User: How can a binder cover a site that mixes exposed hydrophobic helix side chains, charged groups and a strand's hydrogen-bonding backbone? The target is a Rhizobium type II toxin-antitoxin system RelE/ParE family toxin, and the binder is a nanobody.

Target sequence: MVAYRFYARADEAQDKIWSDTVEASGEKPADACILGLHAYLQRLCRDRLIWRRLPQRLAVQRSAYIGRYEHHYVFLREFDSGDLGVMSVLQNV

Starting nanobody: QVQLQESGGGLVQAGGSLRLSCAASGRTSSIYIMGWFRQAPGKEREFVAAVLWSSGATYNADSVKGRFTISRDNAKNTVSLQMNSLKPEDTAVYYCAALTKDSSTGIYWPYWGQGTQVTVSS

A model of the two together, with the target as the first chain:
């Protein structure tokens, strides 16, 4: 089974997304967004076929990918172990 | 640092119900999300449901929506999974898992229970 790990920047982004969403829409939408993000990441861990490769010239890492969950872009890498690394999360407002 | 223990598994007829429970102990103040996962024989472990620890907000996988309900009791540090309208395809080992904001490990869902078997006979 493939696991996922957050980089420090992705952890920080998750906290900011929550607080920004609370301010914009309230706590219930913010909570739902976080839970949905983690459910999406678990889906990615189950199905490599949905991983979208980041263009090589834009990649920071050799095995870099991009995902989208609702209003967020998720920047990903694959570790040599096969684990999924979550490098950053950007909110698409 | 977080220990999880599942209970409530067993054998049940199709259409029946079971309630799973998971007790958390240890450094429980760091818990961010608790969830249930399952693994059927020969298959990958899959997400079932999650609850945000602070608010009790929930999220269910599509395959169990309308049939399973996750809930938490912060006073007892427990999370439960009420499973109704059970089908043979729900047969699996069910795992309780905890996701913490303490990112010293960098691994999300670092804590897992031992699993409890659920068998749904037709």
């Amino acid at each position: 089974m493939v696991a996922y790990r957050f980089y420090a920047r992705a952890d920080e982004a998750q906290d900011k997304i929550w607080s920004d969403t609370v301010e914009a829409s309230g706590e219930k939408p913010a909570d739902a967004c976080i839970l949905g993000l983690h459910a999406y990441l678990q889906r990615l861990c189950r199905d490599r076929l949905i991983w979208r490769r980041l263009p090589q010239r834009l990649a920071v890492q050799r095995s870099a990918y991009i995902g989208r969950y609702e209003h967020h872009y998720v920047f990903l890498r694959e570790f040599d172990s096969g684990d999924l690394g979550v490098m950053s999360v950007l909110q698409n407002v | 640092q977080v220990q999880l223990q599942e209970s409530g598994g067993g054998l049940v007829q199709a259409g029946g119900s079971l309630r799973l429970s998971c007790a958390a102990s240890g450094r429980t103040s760091s818990i961010y999300i608790m969830g249930w996962f399952r693994q059927a024989p020969g298959k990958e472990r899959e997400f079932v449901a999650a609850v945000l620890w602070s608010s009790g907000a929930t999220y269910n996988a599509d395959s169990v929506k309308g049939r399973f309900t996750i809930s938490r009791d912060n006073a007892k540090n427990t999370v439960s999974l009420q499973m109704n309208s059970l089908k043979p395809e729900d047969t699996a080992v069910y795992y309780c898992a905890a996701l913490t904001k303490d990112s010293s490990t960098g691994i999300y869902w670092p804590y897992w229970g031992q699993g409890t078997q659920v068998t749904v006979s037709s």

Reply: It has to bury hydrophobic surface while giving polar groups partners. Every verdict here rests on predicted structures, so poses and outcomes alike are computed rather than measured. Numbering is sequential along each chain, without an antibody scheme. Each variant is compared with the parent sequence, the best nanobody so far, which changes only when a variant beats it.

User: Binder Y32 rests on target Q14 and I34, K101 pairs with target D15, and I107 touches target R5. Do Y32S, K101R and I107Q make a better or worse binder?

Reply: A far worse one, by prediction. No reliable pose emerges, so the cause is uncertain, though lost hydrophobic packing may contribute.

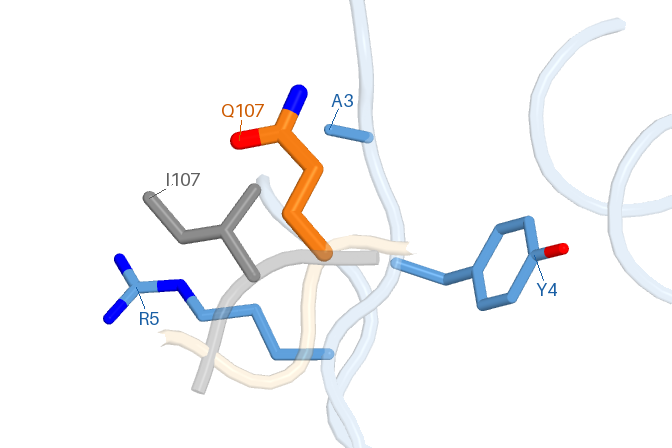
I107Q is shown near target A3, Y4 and R5, with the old side chain gray, the new one orange and target residues blue. Here and below, any dashes link polar atoms that lie close in one sampled model; the discussion ignores those that don't recur across predictions.

User: Evaluate I33Y, Y59N, G106N and I107M. I33 touches target L35 and H38, Y59 covers target L35, G36 and A39, G106 bonds to target F6's backbone, and I107 meets target R5.

Reply: This variant probably underperforms the parent sequence. Its placement is uncertain, but N59 may cover the helix less well than tyrosine.

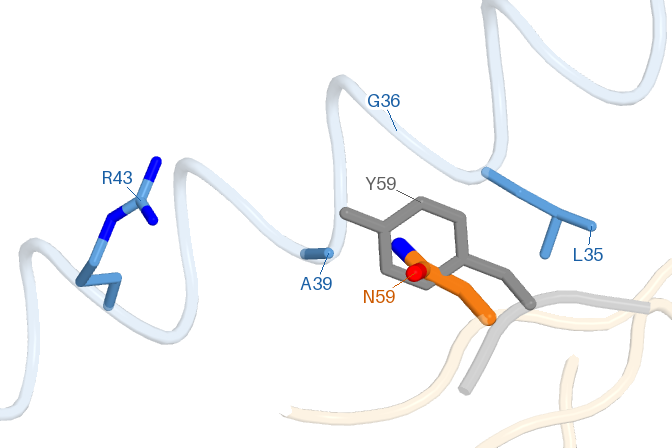
Y59N is shown beside target L35, G36, A39 and R43.

User: Would Y32W, L99F, K101L and W109S leave binding unaffected? Y32 meets target Q14 and I34, L99 target H38, and K101 target D15, while W109 hydrogen-bonds to target Y4.

Reply: No, predicted binding drops sharply, with no dependable pose. Removing a salt bridge and W109's ring together could explain it.

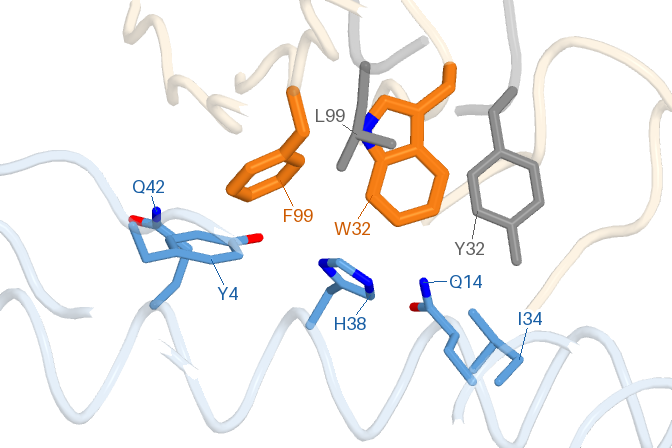
Y32W and L99F are shown among target Y4, Q14, I34 and H38.

User: Are Y32F and A57P deleterious? Y32 lies against target Q14 and I34, and A57 against target D31.

Reply: Yes, they are predicted to be. No trustworthy complex shows why, though proline may distort CDR2.

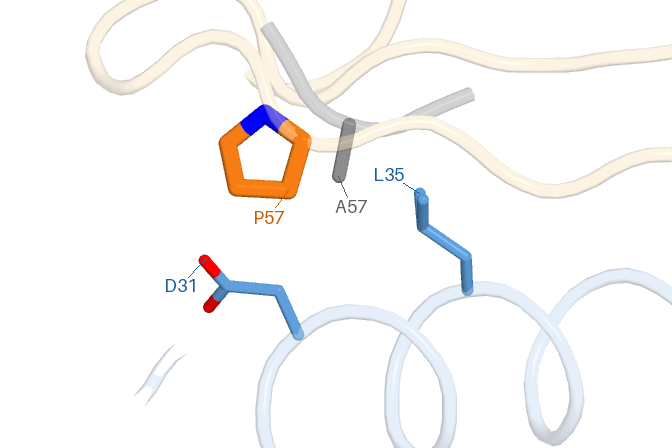
A57P is shown near target D31 and L35.

User: Y108 lies on target Y4, F6 and H38 and hydrogen-bonds to target D11, Q14 and Y4's backbone. Y32 meets target Q14 and I34, S55 target D31, and G106 target F6. Is binding better or worse with Y32N, S55H, G106M and Y108D?

Reply: Far worse in the prediction, which finds no settled pose. Replacing a well-connected ring with a carboxylate near target D11 is one plausible cause.

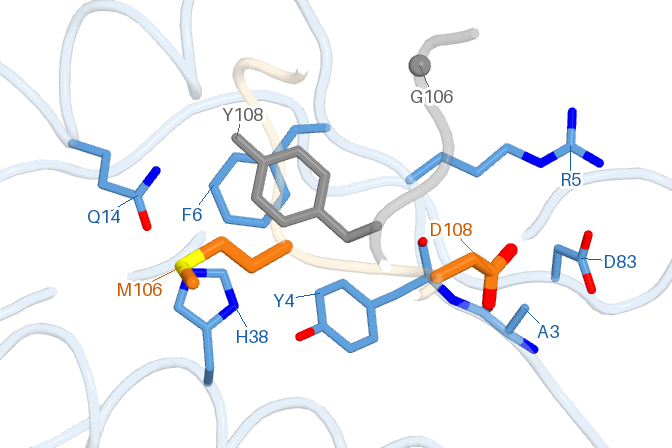
Y108D and G106M are overlaid on the parent's pose near target Y4, F6, Q14 and H38.

User: S55 hydrogen-bonds to target D31, and L99 touches target H38. How does a variant with S55D and L99I compare?

Reply: It is expected to underperform badly and cannot be placed reliably. Binder D55 may repel target D31.

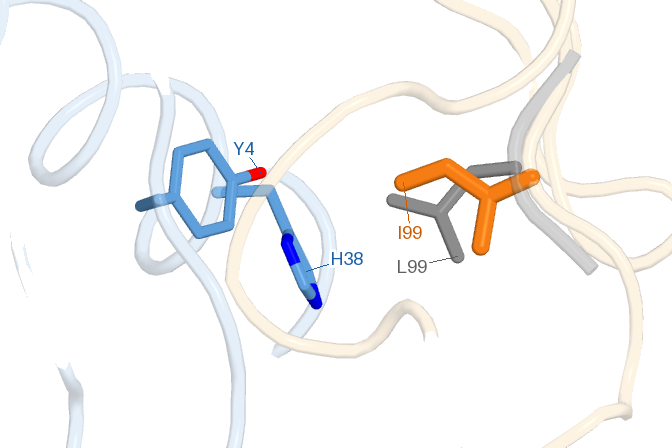
L99I is overlaid on the parent's pose beside target Y4 and H38.

User: Y32 contacts target Q14 and I34, while P110 has no steady partner. Would Y32W and P110A leave binding unchanged?

Reply: No, predicted binding rises, and both enter the parent sequence. W32 keeps those contacts and adds target H38. Binder K101 gains a salt bridge to target D11, and binder W112 reaches target V2. The larger ring may cover more helix, or alanine may relax CDR3; neither substitution is tested alone.

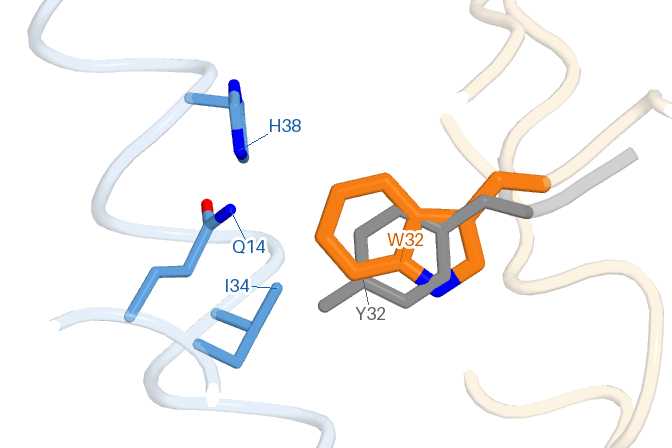
Y32W is shown with target Q14, I34 and H38.

User: Are A57L, Y108W and W109Y deleterious? A57 touches target D31, Y108 links target Y4 and F6 with D11, Q14 and H38, and W109 bonds to target Y4.

Reply: Yes, strongly so by prediction, and no credible pose remains. Tryptophan may fit poorly where Y108 both packs and hydrogen-bonds.

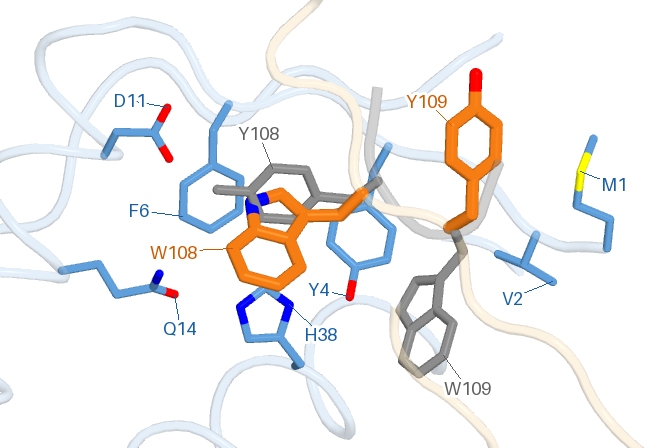
Y108W and W109Y are shown near target Y4, F6, D11, Q14 and H38.

User: L52 rests on target D31 and L35, and Y108 spans the target's strand and helices. Do L52M and Y108D help or hurt?

Reply: They hurt modelled binding. M52 adds target I34, but D108 only grazes target A3 and Y4. Binder I107 gains target F6 and H38, while W32 loses target Q14 and binder E46 loses target R46. The added packing apparently cannot replace tyrosine's network.

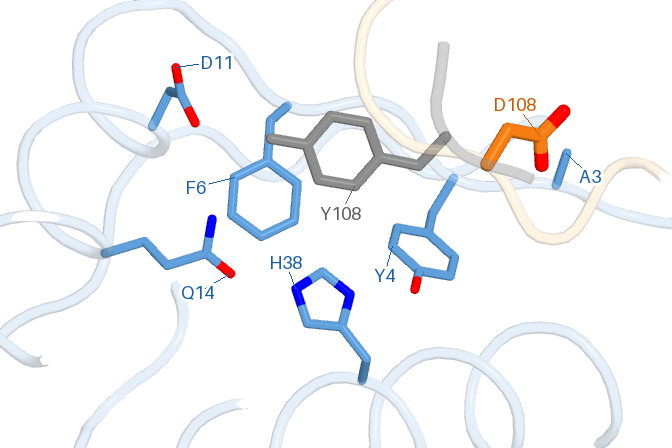
Y108D is shown among target Y4, F6, D11, Q14 and H38.

User: Evaluate V51Y, A57Y and Y59F. V51 grazes target L35, A57 meets target D31, and Y59 covers target L35, G36 and A39.

Reply: The variant probably falls far below the parent sequence. Two added rings might crowd CDR2, but no firm pose confirms this.

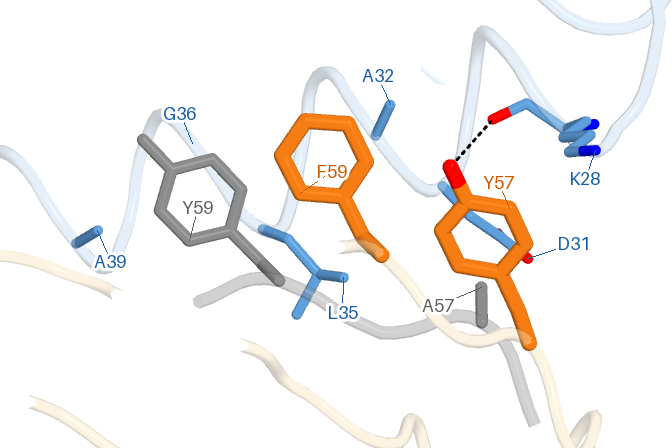
A57Y and Y59F are shown along target D31, L35, G36 and A39.

User: S55 bonds to target D31, and Y108 to target Y4, D11 and Q14. Is binding indifferent to S55Y and Y108M?

Reply: No, computed binding falls steeply, leaving the pose unresolved. Methionine lacks Y108's ring and hydroxyl, which may matter.

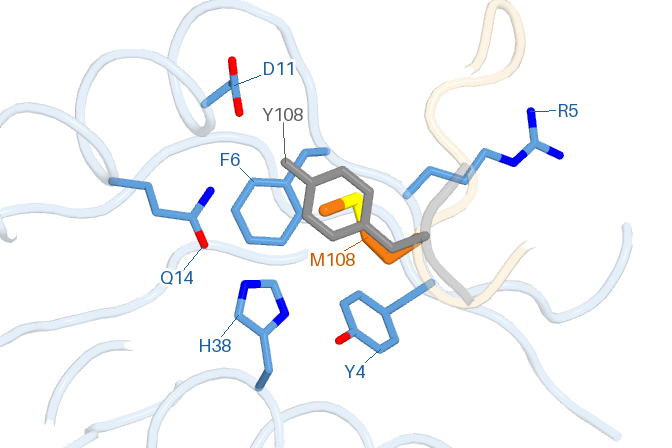
Y108M is shown beside target Y4, F6, D11, Q14 and H38.

User: Are L52I, Y59D and G106N harmful? L52 and Y59 flank target L35, and G106 pairs with target F6's backbone.

Reply: Yes, the predicted harm is large. No convincing complex forms, perhaps because D59 puts charge against a nonpolar stretch of helix.

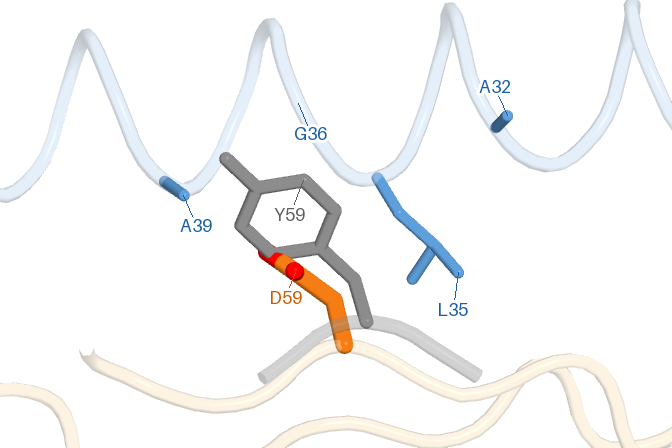
Y59D is shown against target A32, L35, G36 and A39.

User: I33 touches target L35, L52 target D31 and L35, L99 target H38, and I107 target R5. Do I33A, L52A, L99W and I107T make a better or worse binder?

Reply: A better one, by prediction, and all four are carried forward. The pose shifts, with W99 covering target I34, L35 and H38. A33 only brushes target L35, A52 keeps target D31, and T107 has no steady contact. Binder A50 gains target L35, W32 trades target Q14 and H38 for D31 and L35, and binder F37 loses target Q42. Smaller neighbours plausibly make room for the tryptophan.

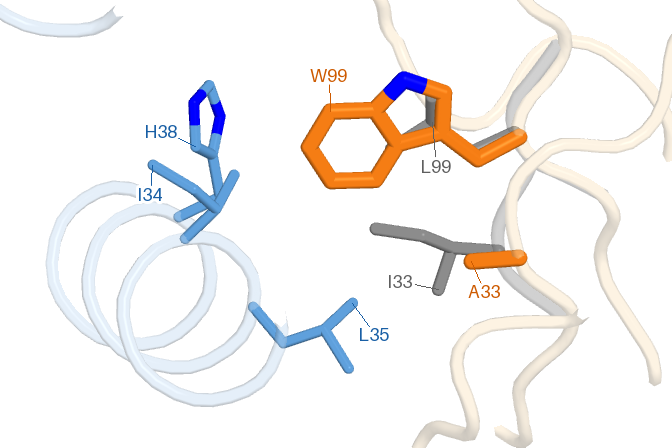
L99W and I33A are shown near target I34, L35 and H38, with the old binder overlaid on the new pose.

User: Evaluate V51F, S55Q and G56W. V51 grazes target L35, G56 grazes target K28, and S55 touches target E27 and K28 while bonding to D31.

Reply: The variant probably matches the parent sequence, which stays. Q55 hydrogen-bonds to target E27 instead, and both new rings hardly engage, which may explain the tie. Added contacts with target L35, Q42 and R46 bring no evident benefit.

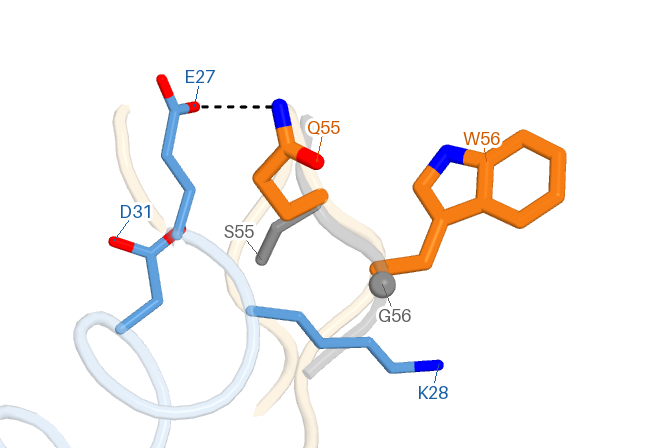
S55Q and G56W are shown near target E27, K28 and D31.

User: W32 and W99 share target I34 and L35, A50 meets target L35, and A57 touches target K28, D31 and A32. Would W32L, A50R, A57P and W99Y leave binding unaffected?

Reply: No, expected binding drops greatly, without a reliable pose. Shrinking both tryptophans and placing charge beside target L35 could spoil the hydrophobic patch.

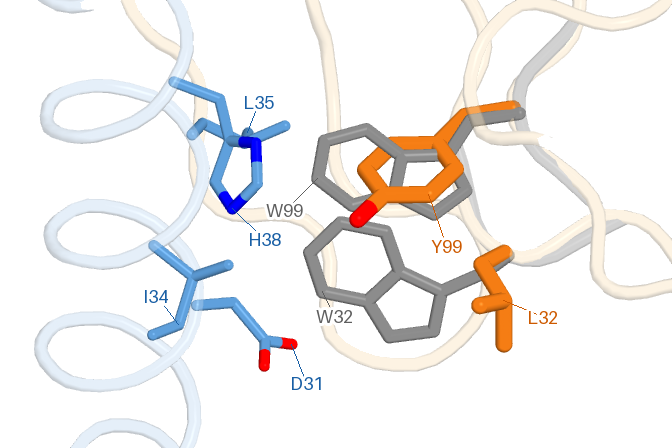
W99Y and W32L are overlaid on the parent's pose near target D31, I34, L35 and H38.

User: Are M34L, G106R and W109R deleterious? M34 has no steady contact, G106 now only grazes target Y4, and W109 brushes target L35 and Q42.

Reply: No, they are predicted to be advantageous, and all three join the parent sequence. R106 hydrogen-bonds to target F6's backbone and lies along target F6, Y7, A8 and D11. R109 meets target A3, while binder L34 stays out of contact. W32 regains target H38, F37 regains target Q42 and W99 adds target A39, although binder E46 loses its salt bridge. Arginine's reach and charge may suit the area near target D11, but its effect is not isolated.

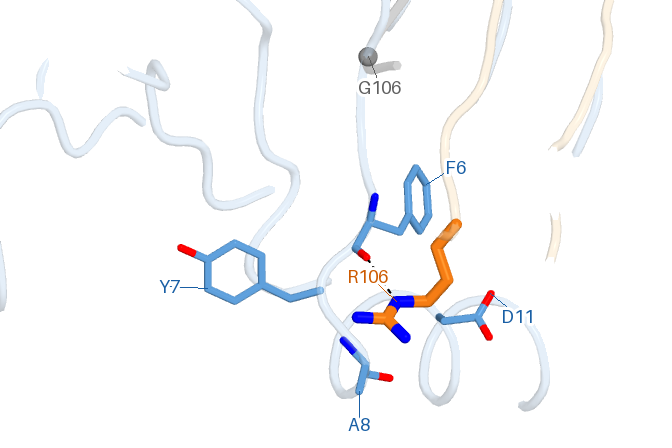
G106R is shown with target F6, Y7, A8 and D11, with the old binder overlaid on the new pose.

User: A50 grazes target L35, R106 spans target F6, Y7, A8 and D11, and Y108 bonds to target Y4 and Q14. Is binding better or worse with A50S, R106Y and Y108L?

Reply: Far worse, as modelled. S50 still only grazes, and Y106 keeps the backbone pairing but loses the additional hydrogen bond and some packing. L108 retains its packing without tyrosine's hydrogen bonds, and W32 and W99 lose target L35. Hydrophobic contact alone seems insufficient along the strand.

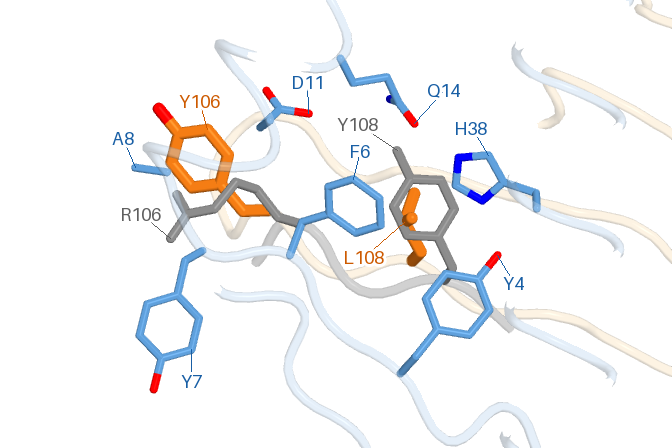
R106Y and Y108L are shown among target Y4, F6, D11, Q14 and H38.

User: Evaluate A33R, R106L and Y108T. A33 brushes target L35, while R106 and Y108 bond to target F6 and Y4, respectively.

Reply: This variant probably underperforms by a wide margin. Its pose is undetermined, but R33 may crowd the helix while the CDR3 substitutions remove polar contacts.

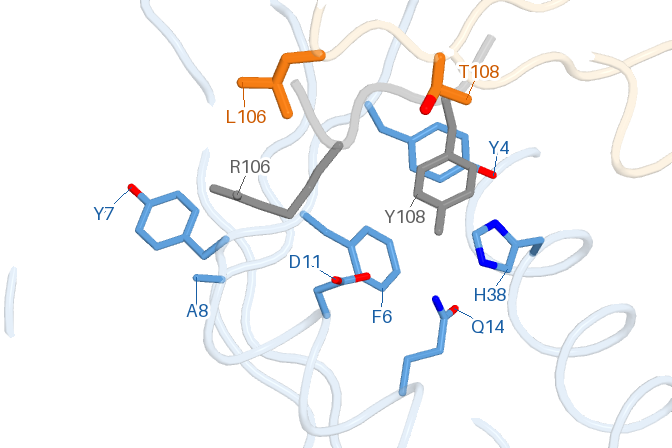
R106L and Y108T are overlaid on the parent's pose near target Y4, F6, D11 and Q14.

User: A52 touches target D31, and R106 lies along target F6, Y7, A8 and D11. Would A52I and R106W leave binding unchanged?

Reply: No, predicted binding drops sharply. I52 adds target L35, and W106 keeps the backbone pairing and bonds to target D11, though it loses target Y7 and the additional bond to F6. Binder F37 and A57 also lose contacts. These changes do not readily explain so large a drop.

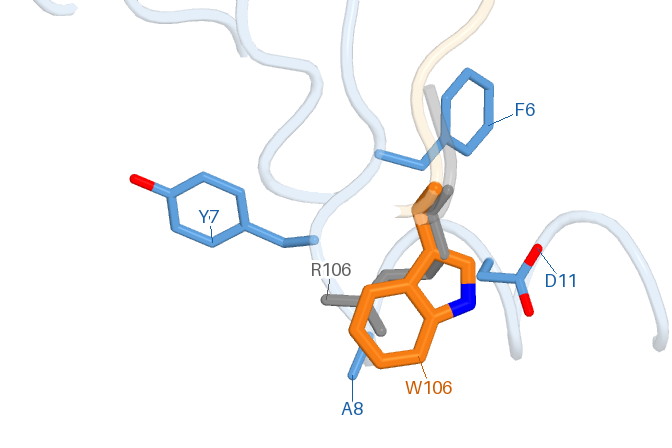
R106W is shown beside target F6, Y7, A8 and D11.

User: Which design is best overall?

Reply: The one carrying Y32W, I33A, M34L, L52A, L99W, G106R, I107T, W109R and P110A. It has a confidently modelled interface and is predicted to bind far better than the start.

Its sequence: QVQLQESGGGLVQAGGSLRLSCAASGRTSSIWALGWFRQAPGKEREFVAAVAWSSGATYNADSVKGRFTISRDNAKNTVSLQMNSLKPEDTAVYYCAAWTKDSSTRTYRAYWGQGTQVTVSS

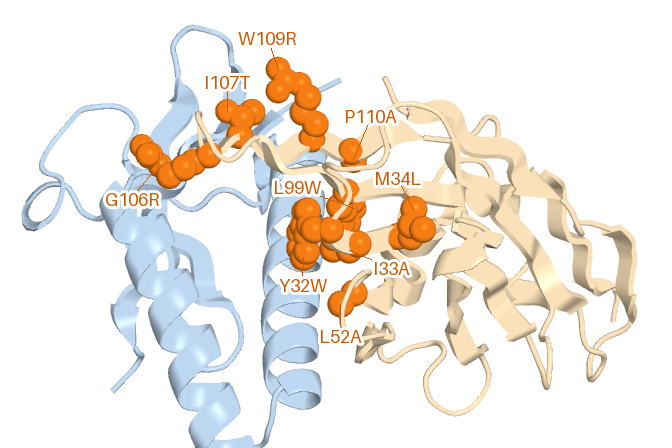
The final complex shows the target in pale blue and the binder in pale orange, with side chains that differ from the start as orange spheres.

User: What does this target want from a binder?

Reply: The predictions favor large aromatics, binder W32 and W99, over target I34, L35 and H38, accompanied by small residues at binder positions 33 and 52. Binder Y59 covers target L35 and G36, while framework F37 and F47 meet target Q42 and A39.

Along the strand, they favor side chains that both pack and hydrogen-bond: binder R106 and Y108, whose backbones pair with target F6 and Y4. Binder K101 and S55 supply partners for target D11 and D31.

They disfavor replacing Y108, Y59 or R106, adding acid near target D31, putting charge against target L35, and proline at binder position 57. Because every variant combines substitutions, these preferences remain inferences about individual positions.